# Mutating a minibinder against a bacterial DinB-like protein

The target is a bacterial DinB-like domain-containing protein, or possibly one domain of it.

Target sequence: MSVLQELLRFNQWANQAVLAHCRTVDPLLLDAPPPPGVYGSIRATLAHLATAEAVYVARLCDEEPQRLPSDVDLEVISASLERTGAALIELAQAIPPDQIISFNSPTFGAVSTPAWVIFAQAIAHGCAHRAQLATLFTQLGAPLPELDLWRFTGIAR

Starting binder sequence: PDPREIAGNDVALDAAADRLVPGGTRRERRRAKVSVLEQVVRRFFPDHPELLELLREGGEPFDDEDADDDDFDFFLADFFIILIAKAAQ

Predicted complex (target, then binder):
């Protein structure tokens, strides 16, 4: 089990924990108007997370990603993140991190990158938006549980 | 805004756009984000003038009121991959 694979398992766990929290709160909070400086509402941010993971998987496979609209149902977001979370872990097991991945960008044409760049971006992007979600939930009076590596490993229960 | 806080992070771009164009339209926000990325490229990737051209050419369709924000997100995702791959060389 590589460090990269463990971080991808953490990313999957953290996304699942956010979704579990969403199911416990007043559903109207998901669509509360966002403050400035964030991607959007909680729902829009979650849809963006799911779309971004679909992009990363698609780029690793040189395929076209599926889009999720910003008003998508929570369970569609959940199903998408379940699929892409599992796919990222499986791809990290199959693709050496230094292997050069090539894909066609609609904007930039042929792009080449070491595979680890895409995996790392998935992890970093996930962390950044979950921090944003944590702030949003706190401001709405429904704070998100702490979702750090200590909780994932079980060291800080 | 500190360009190091922004590189490779669309969350930081959202915050920068709000500071640069408070209350701005979607088009104005996209333009501000591209402008911030140009600053990052100029400062941290001076030996890669092709990145600036890629960013300018790739960003041009999004200087349009009718441009799709989801397509812009894909553009950003792909550009961040390119940028990080160059940084890792």

All structures and effects on binding described here are computational predictions, not measurements.

## 1. A15->S + L54->M + D78->L

Under A15->S + L54->M + D78->L, interaction with the target is predicted to be strongly disfavoured. The candidate cannot be placed reliably. Originally, binder D78 forms a salt bridge with target R59 and a hydrogen bond with S105, and leucine can do neither. That is a plausible cause, though binder L54 also meets target F108, and binder A15 grazes target G37. The starting sequence remains the working design.

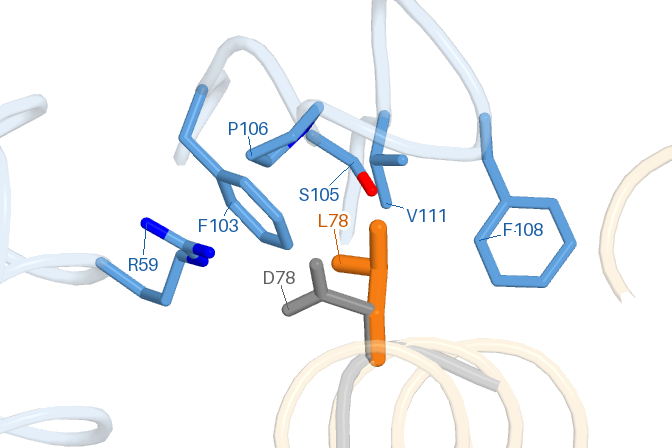
D78->L overlaid on the starting pose near target R59, S105 and F108, with the old side chain gray, the new one orange and target residues blue. Here and below, any dashes link polar atoms that lie close in one sampled model; the text goes by what most predictions agree on, which may be fewer bonds.

## 2. I82->W

For I82->W, the predicted consequence for complex formation is a loss. Isoleucine in the binder's fourth helix rests against target F108 and V111, whereas tryptophan keeps only F108. Binder D68 also loses its salt bridge to target R67, and binder A88 leaves target W116. Despite new contacts elsewhere, the ring seems too bulky here, so isoleucine stays.

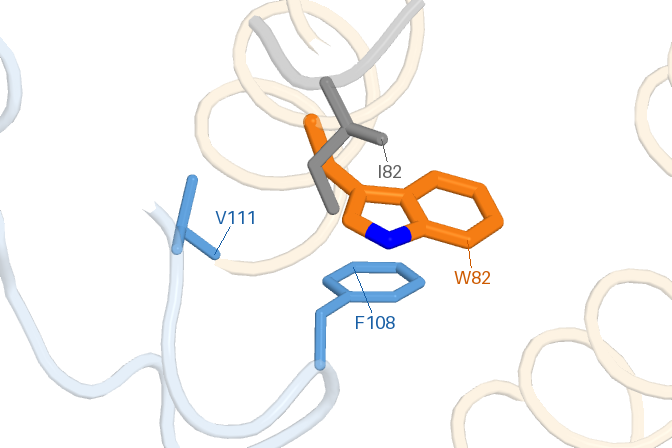
I82->W beside target F108 and V111.

## 3. D14->N + F62->Y + E65->D

As a result of D14->N + F62->Y + E65->D, much predicted affinity is lost. D14, in the binder's first helix, lies against target V38, while asparagine only skims the G37 to Y39 loop. Binder positions 62 and 65 make no lasting target contact before or after. Suspicion therefore falls on the lost charge at 14, but this rejected candidate does not isolate it.

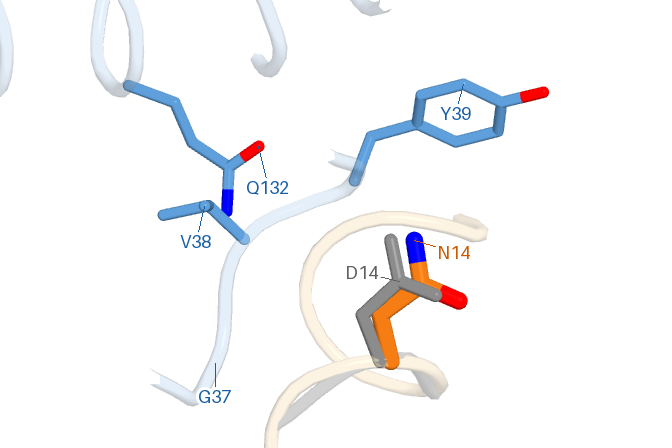
D14->N near target G37, V38, Y39 and Q132.

## 4. F44->E

The computed verdict on F44->E is a gain. Neither side chain at this second-helix position holds a contact with the target. Elsewhere, binder D14 gains a hydrogen bond to target Q132, and binder D73 settles against target Y39. The effect is presumably indirect, and the contacts do not show how it arises. E44 joins the working design.

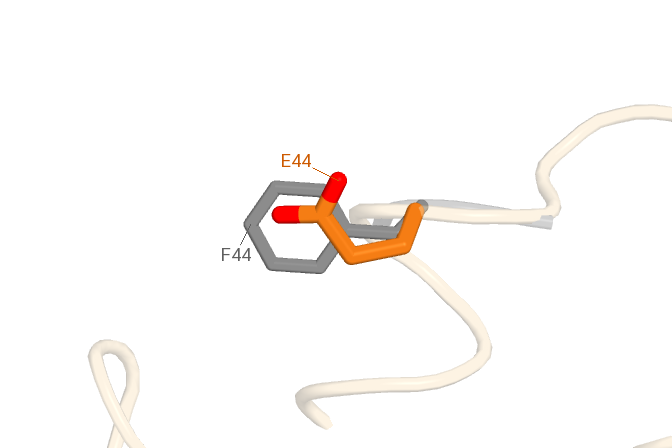
F44->E, with no target residue near enough to draw.

## 5. V11->I + F74->L + A77->Q

With V11->I + F74->L + A77->Q, predicted affinity stays about where it was. Binder I11 keeps valine's target partners, A128, H129 and Q132. Binder L74 retains target V55 but trades T51, P65 and R67 for P106. Where alanine only brushes target V55, binder Q77 hydrogen-bonds to target Y56 and Q121. Binder D14 meanwhile loses its contacts, so gains and losses may cancel. The mutations are not kept.

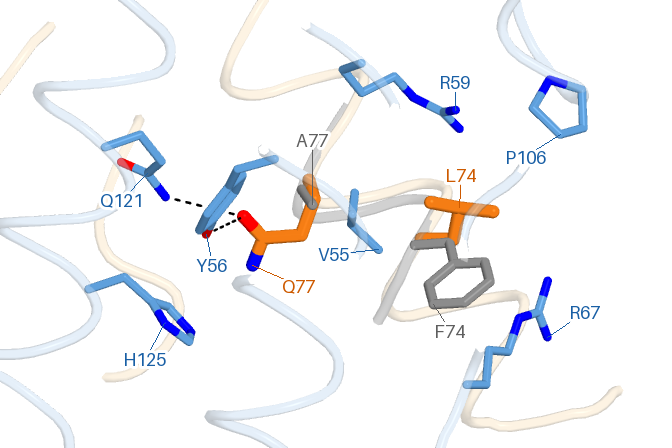
F74->L + A77->Q among target V55, Y56, P106 and Q121.

## 6. G58->Q + F74->Q + A85->Y

The expected effect of G58->Q + F74->Q + A85->Y is much weaker binding. Binder Q58 engages target T107 and F108 more fully than glycine, and binder Y85 adds target P114 to alanine's T113. Binder Q74 keeps target V55 and hydrogen-bonds to R59, but gives up T51, P65 and R67. A polar amide may suit this spot poorly, or the other enlarged residues may crowd the interface. The candidate is dropped.

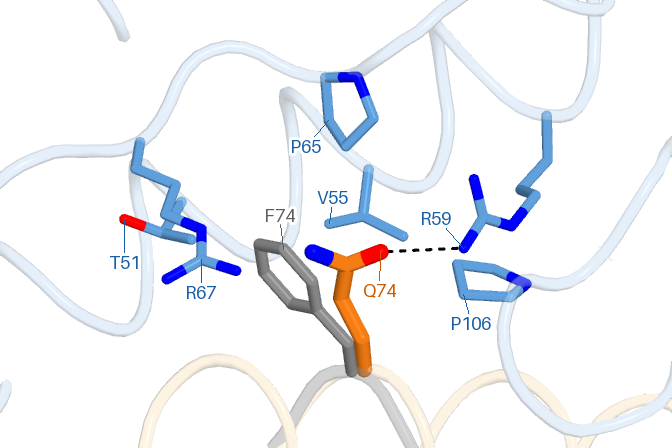
F74->Q among target T51, V55, R59, P65 and R67.

## 7. V11->L + F75->T + I81->Y

Under V11->L + F75->T + I81->Y, the modelled interaction is heavily disfavoured. No dependable complex emerges. In the working design, which stands, binder F75 lies on target T107 and F108, and binder I81 fits among target F103, T113 and I118. Threonine offers less nonpolar surface and tyrosine may overfill its site, though leucine at 11 could also contribute.

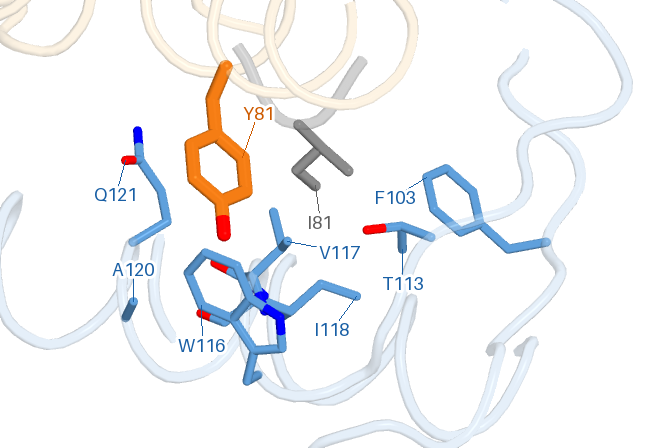
I81->Y overlaid on the earlier pose, near target F103, T113 and I118.

## 8. A7->S + D73->N + F74->L

A7->S + D73->N + F74->L brings a predicted gain in complex formation. Binder position 7 stays clear of the target. Binder N73 keeps the hydrogen bond to target Y39 and still touches H48, though without aspartate's hydrogen bond to it. Binder L74 again sits on target V55 and P106, leaving R67, which binder D70 now contacts. A smaller hydrophobe or one less negative charge may seat this acidic helix better, but the credit cannot be divided. All three mutations enter the working design.

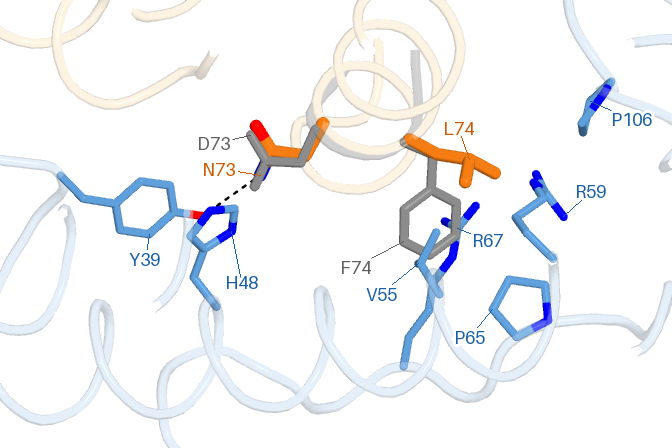
D73->N + F74->L with target Y39, H48, V55 and P106.

## 9. L54->E

As a result of L54->E, predicted affinity is essentially neither gained nor lost. Glutamate in the binder's third helix touches target F108 as leucine does, perhaps through its methylene groups, which would leave the charge facing water. The working design keeps leucine.

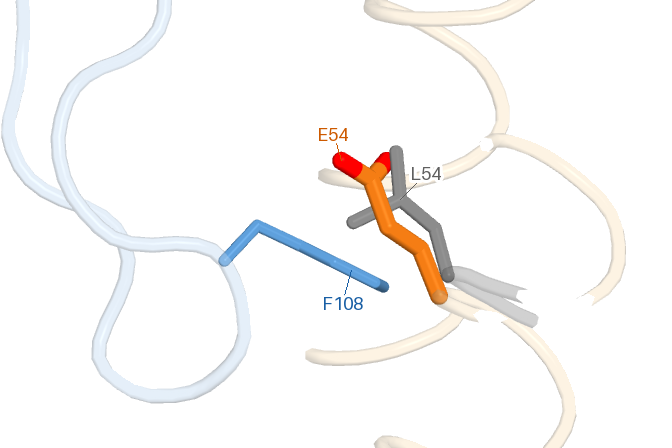
L54->E beside target F108.

## 10. V11->I + D14->T + N73->D

For V11->I + D14->T + N73->D, the computed verdict is a loss. Binder I11 again preserves valine's contacts, and binder D73 still bonds to target Y39 but no longer rests on H48. Binder T14 lacks aspartate's hydrogen bond to target Q132 and only grazes V38 and Y39, while binder D18 stops packing against target G37. A looser hold on this loop may explain the result. Nothing is carried forward.

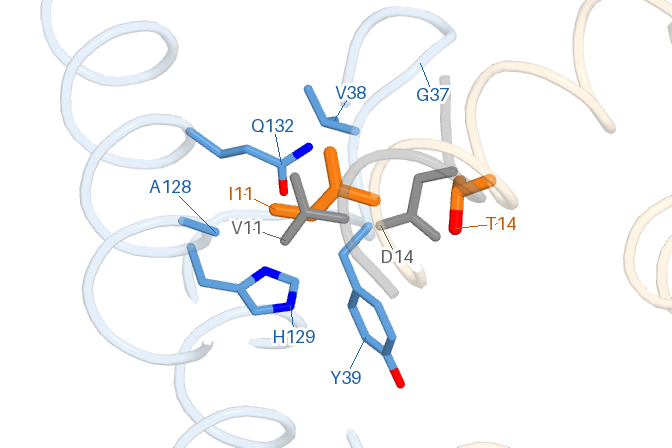
V11->I + D14->T near target V38, Y39, H129 and Q132.

## 11. D10->A + F75->V + F79->W

With D10->A + F75->V + F79->W, predicted affinity falls sharply. The binder's placement becomes uncertain. Alanine cannot make the hydrogen bonds from binder D10 to target H48, H125 and H129, and the other mutations replace phenylalanines that both meet target F108. Either patch could be responsible, and the candidate is discarded.

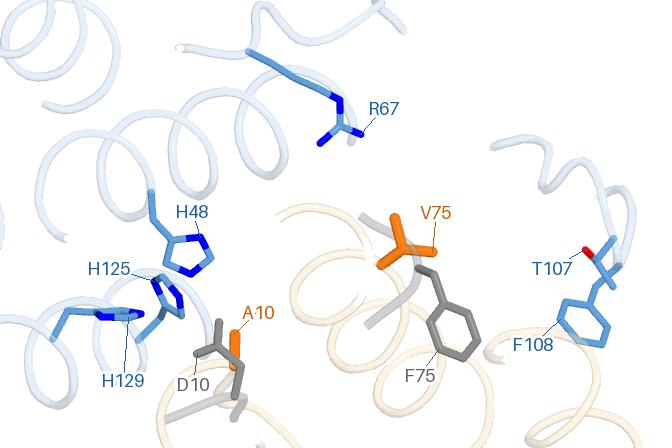
D10->A + F75->V with target H48, H125, H129, T107 and F108.

## 12. D10->S + A77->W + A85->T

The expected effect of D10->S + A77->W + A85->T is that binding gets neither much stronger nor much weaker. Of the target histidines, binder S10 bonds only to H129. Binder W77, however, reaches far beyond alanine, nestling among target H48, T51, A52, V55 and Y56 and hydrogen-bonding to H125. Binder T85 adds a hydrogen bond to target T113, while binder I81 loses target I118. The new contacts may compensate for the missing ones. The working design is unchanged.

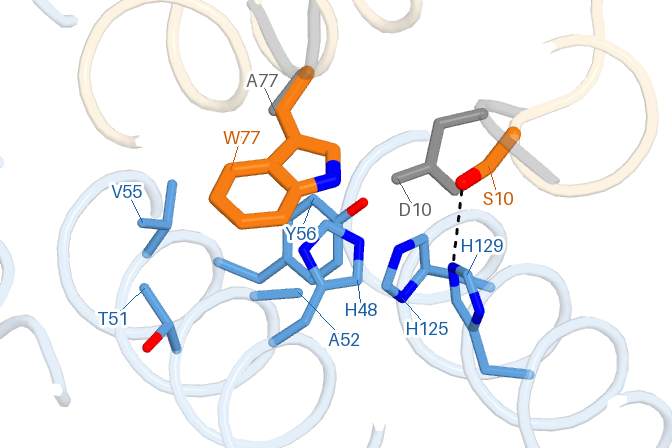
D10->S + A77->W among target H48, V55, Y56, H125 and H129.

## 13. F75->W

Under F75->W, interaction is predicted to be strongly disfavoured. Tryptophan meets target T107 and F108 just as phenylalanine does, so local contacts do not explain the drop. Binder D14 loses target V38, Y39 and Q132, suggesting that the larger ring shifts the binder as a whole. Phenylalanine stays.

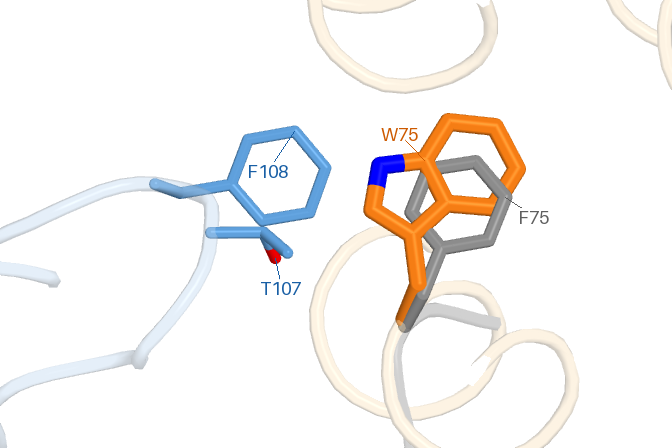
F75->W beside target T107 and F108.

## 14. D14->F + L74->V + F79->I

D14->F + L74->V + F79->I means a large predicted loss in complex formation. Without a trustworthy model, only the old contacts offer clues. Phenylalanine cannot reproduce aspartate's bond to target Q132, valine may fall short of target V55 and P106, and isoleucine removes an aromatic partner of target F108. None is adopted.

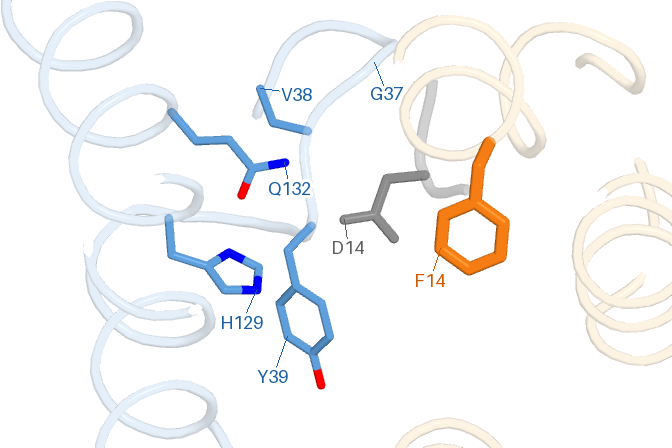
D14->F overlaid on the earlier pose, near target V38, Y39 and Q132.

## 15. D14->W + D70->K + A85->L

As a result of D14->W + D70->K + A85->L, much modelled affinity is lost. The binder finds no convincing position. A large ring again replaces aspartate beside target V38 and Y39, lysine brings positive charge next to target R67, and leucine adds bulk at target T113. Crowding and repulsion are both plausible, and the candidate is set aside.

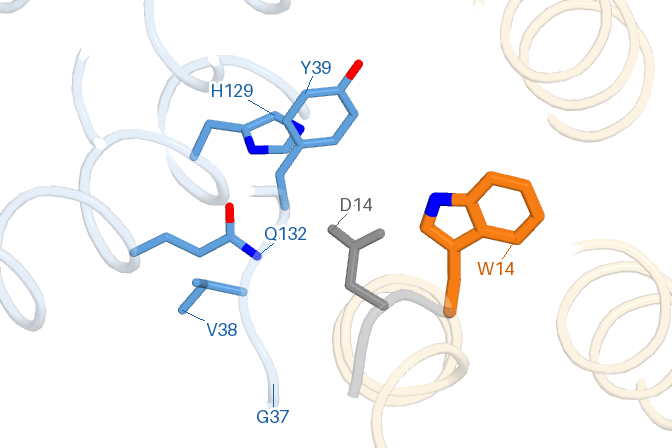
D14->W overlaid on the earlier pose, near target V38, Y39 and Q132.

## 16. D78->H + I81->N + I82->T

The computed verdict on D78->H + I81->N + I82->T is a large loss. The complex is too uncertain to read. Histidine cannot replace the salt bridge to target R59, and two polar residues probably cover target F103, F108, V111 and I118 less well than isoleucines do. The working design stands.

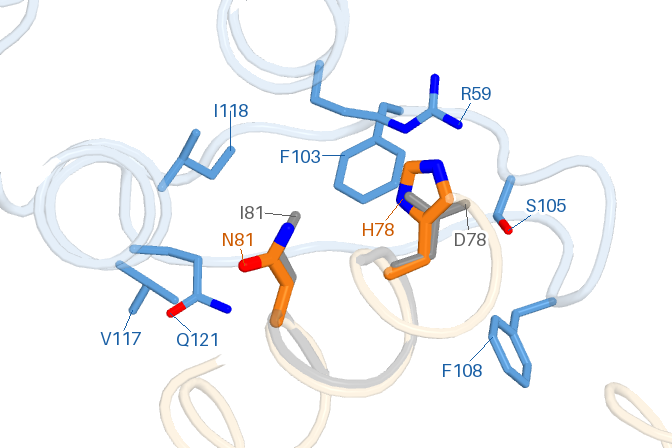
D78->H + I81->N overlaid on the earlier pose, near target R59, F103, S105 and I118.

## What the predictions favour

The best design is candidate 8, which carries A7->S + F44->E + D73->N + F74->L and is predicted to bind better than the start.

Final sequence: PDPREISGNDVALDAAADRLVPGGTRRERRRAKVSVLEQVVRREFPDHPELLELLREGGEPFDDEDADDDDFNLFLADFFIILIAKAAQ

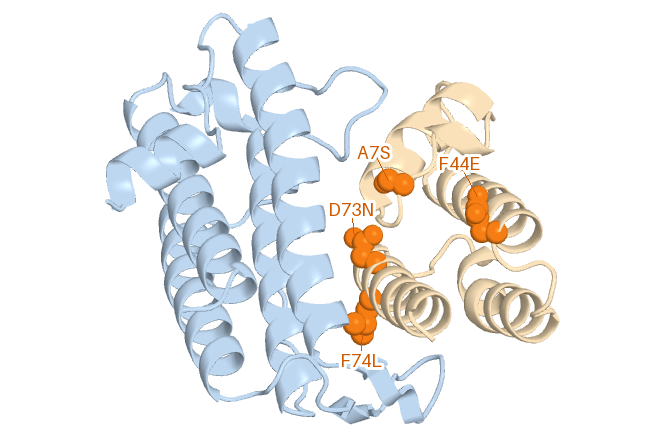
The final complex, with the target pale blue, the binder pale orange and the mutated side chains as orange spheres.

On the binder's first helix, the predictions favour D10 facing the target histidines, a branched hydrophobe at 11, and D14 between target V38, Y39 and Q132. Every candidate replacing D14 fares worse, though always alongside other mutations.

On the fourth helix, they favour N73 bonded to target Y39, acidic residues facing target R67, and D78 paired with target R59. Around these, hydrophobic binder residues L74, F75, F79, I81 and I82 cover target V55 and the surface around F103 and F108.

Binder position 54 tolerates glutamate and 77 has room for larger residues, but extra contacts do not guarantee a predicted gain. The clearest thing to avoid is tryptophan at 75 or 82, each tested alone. Combined mutations also argue, less directly, against removing the charge at 78 or making the hydrophobic face polar.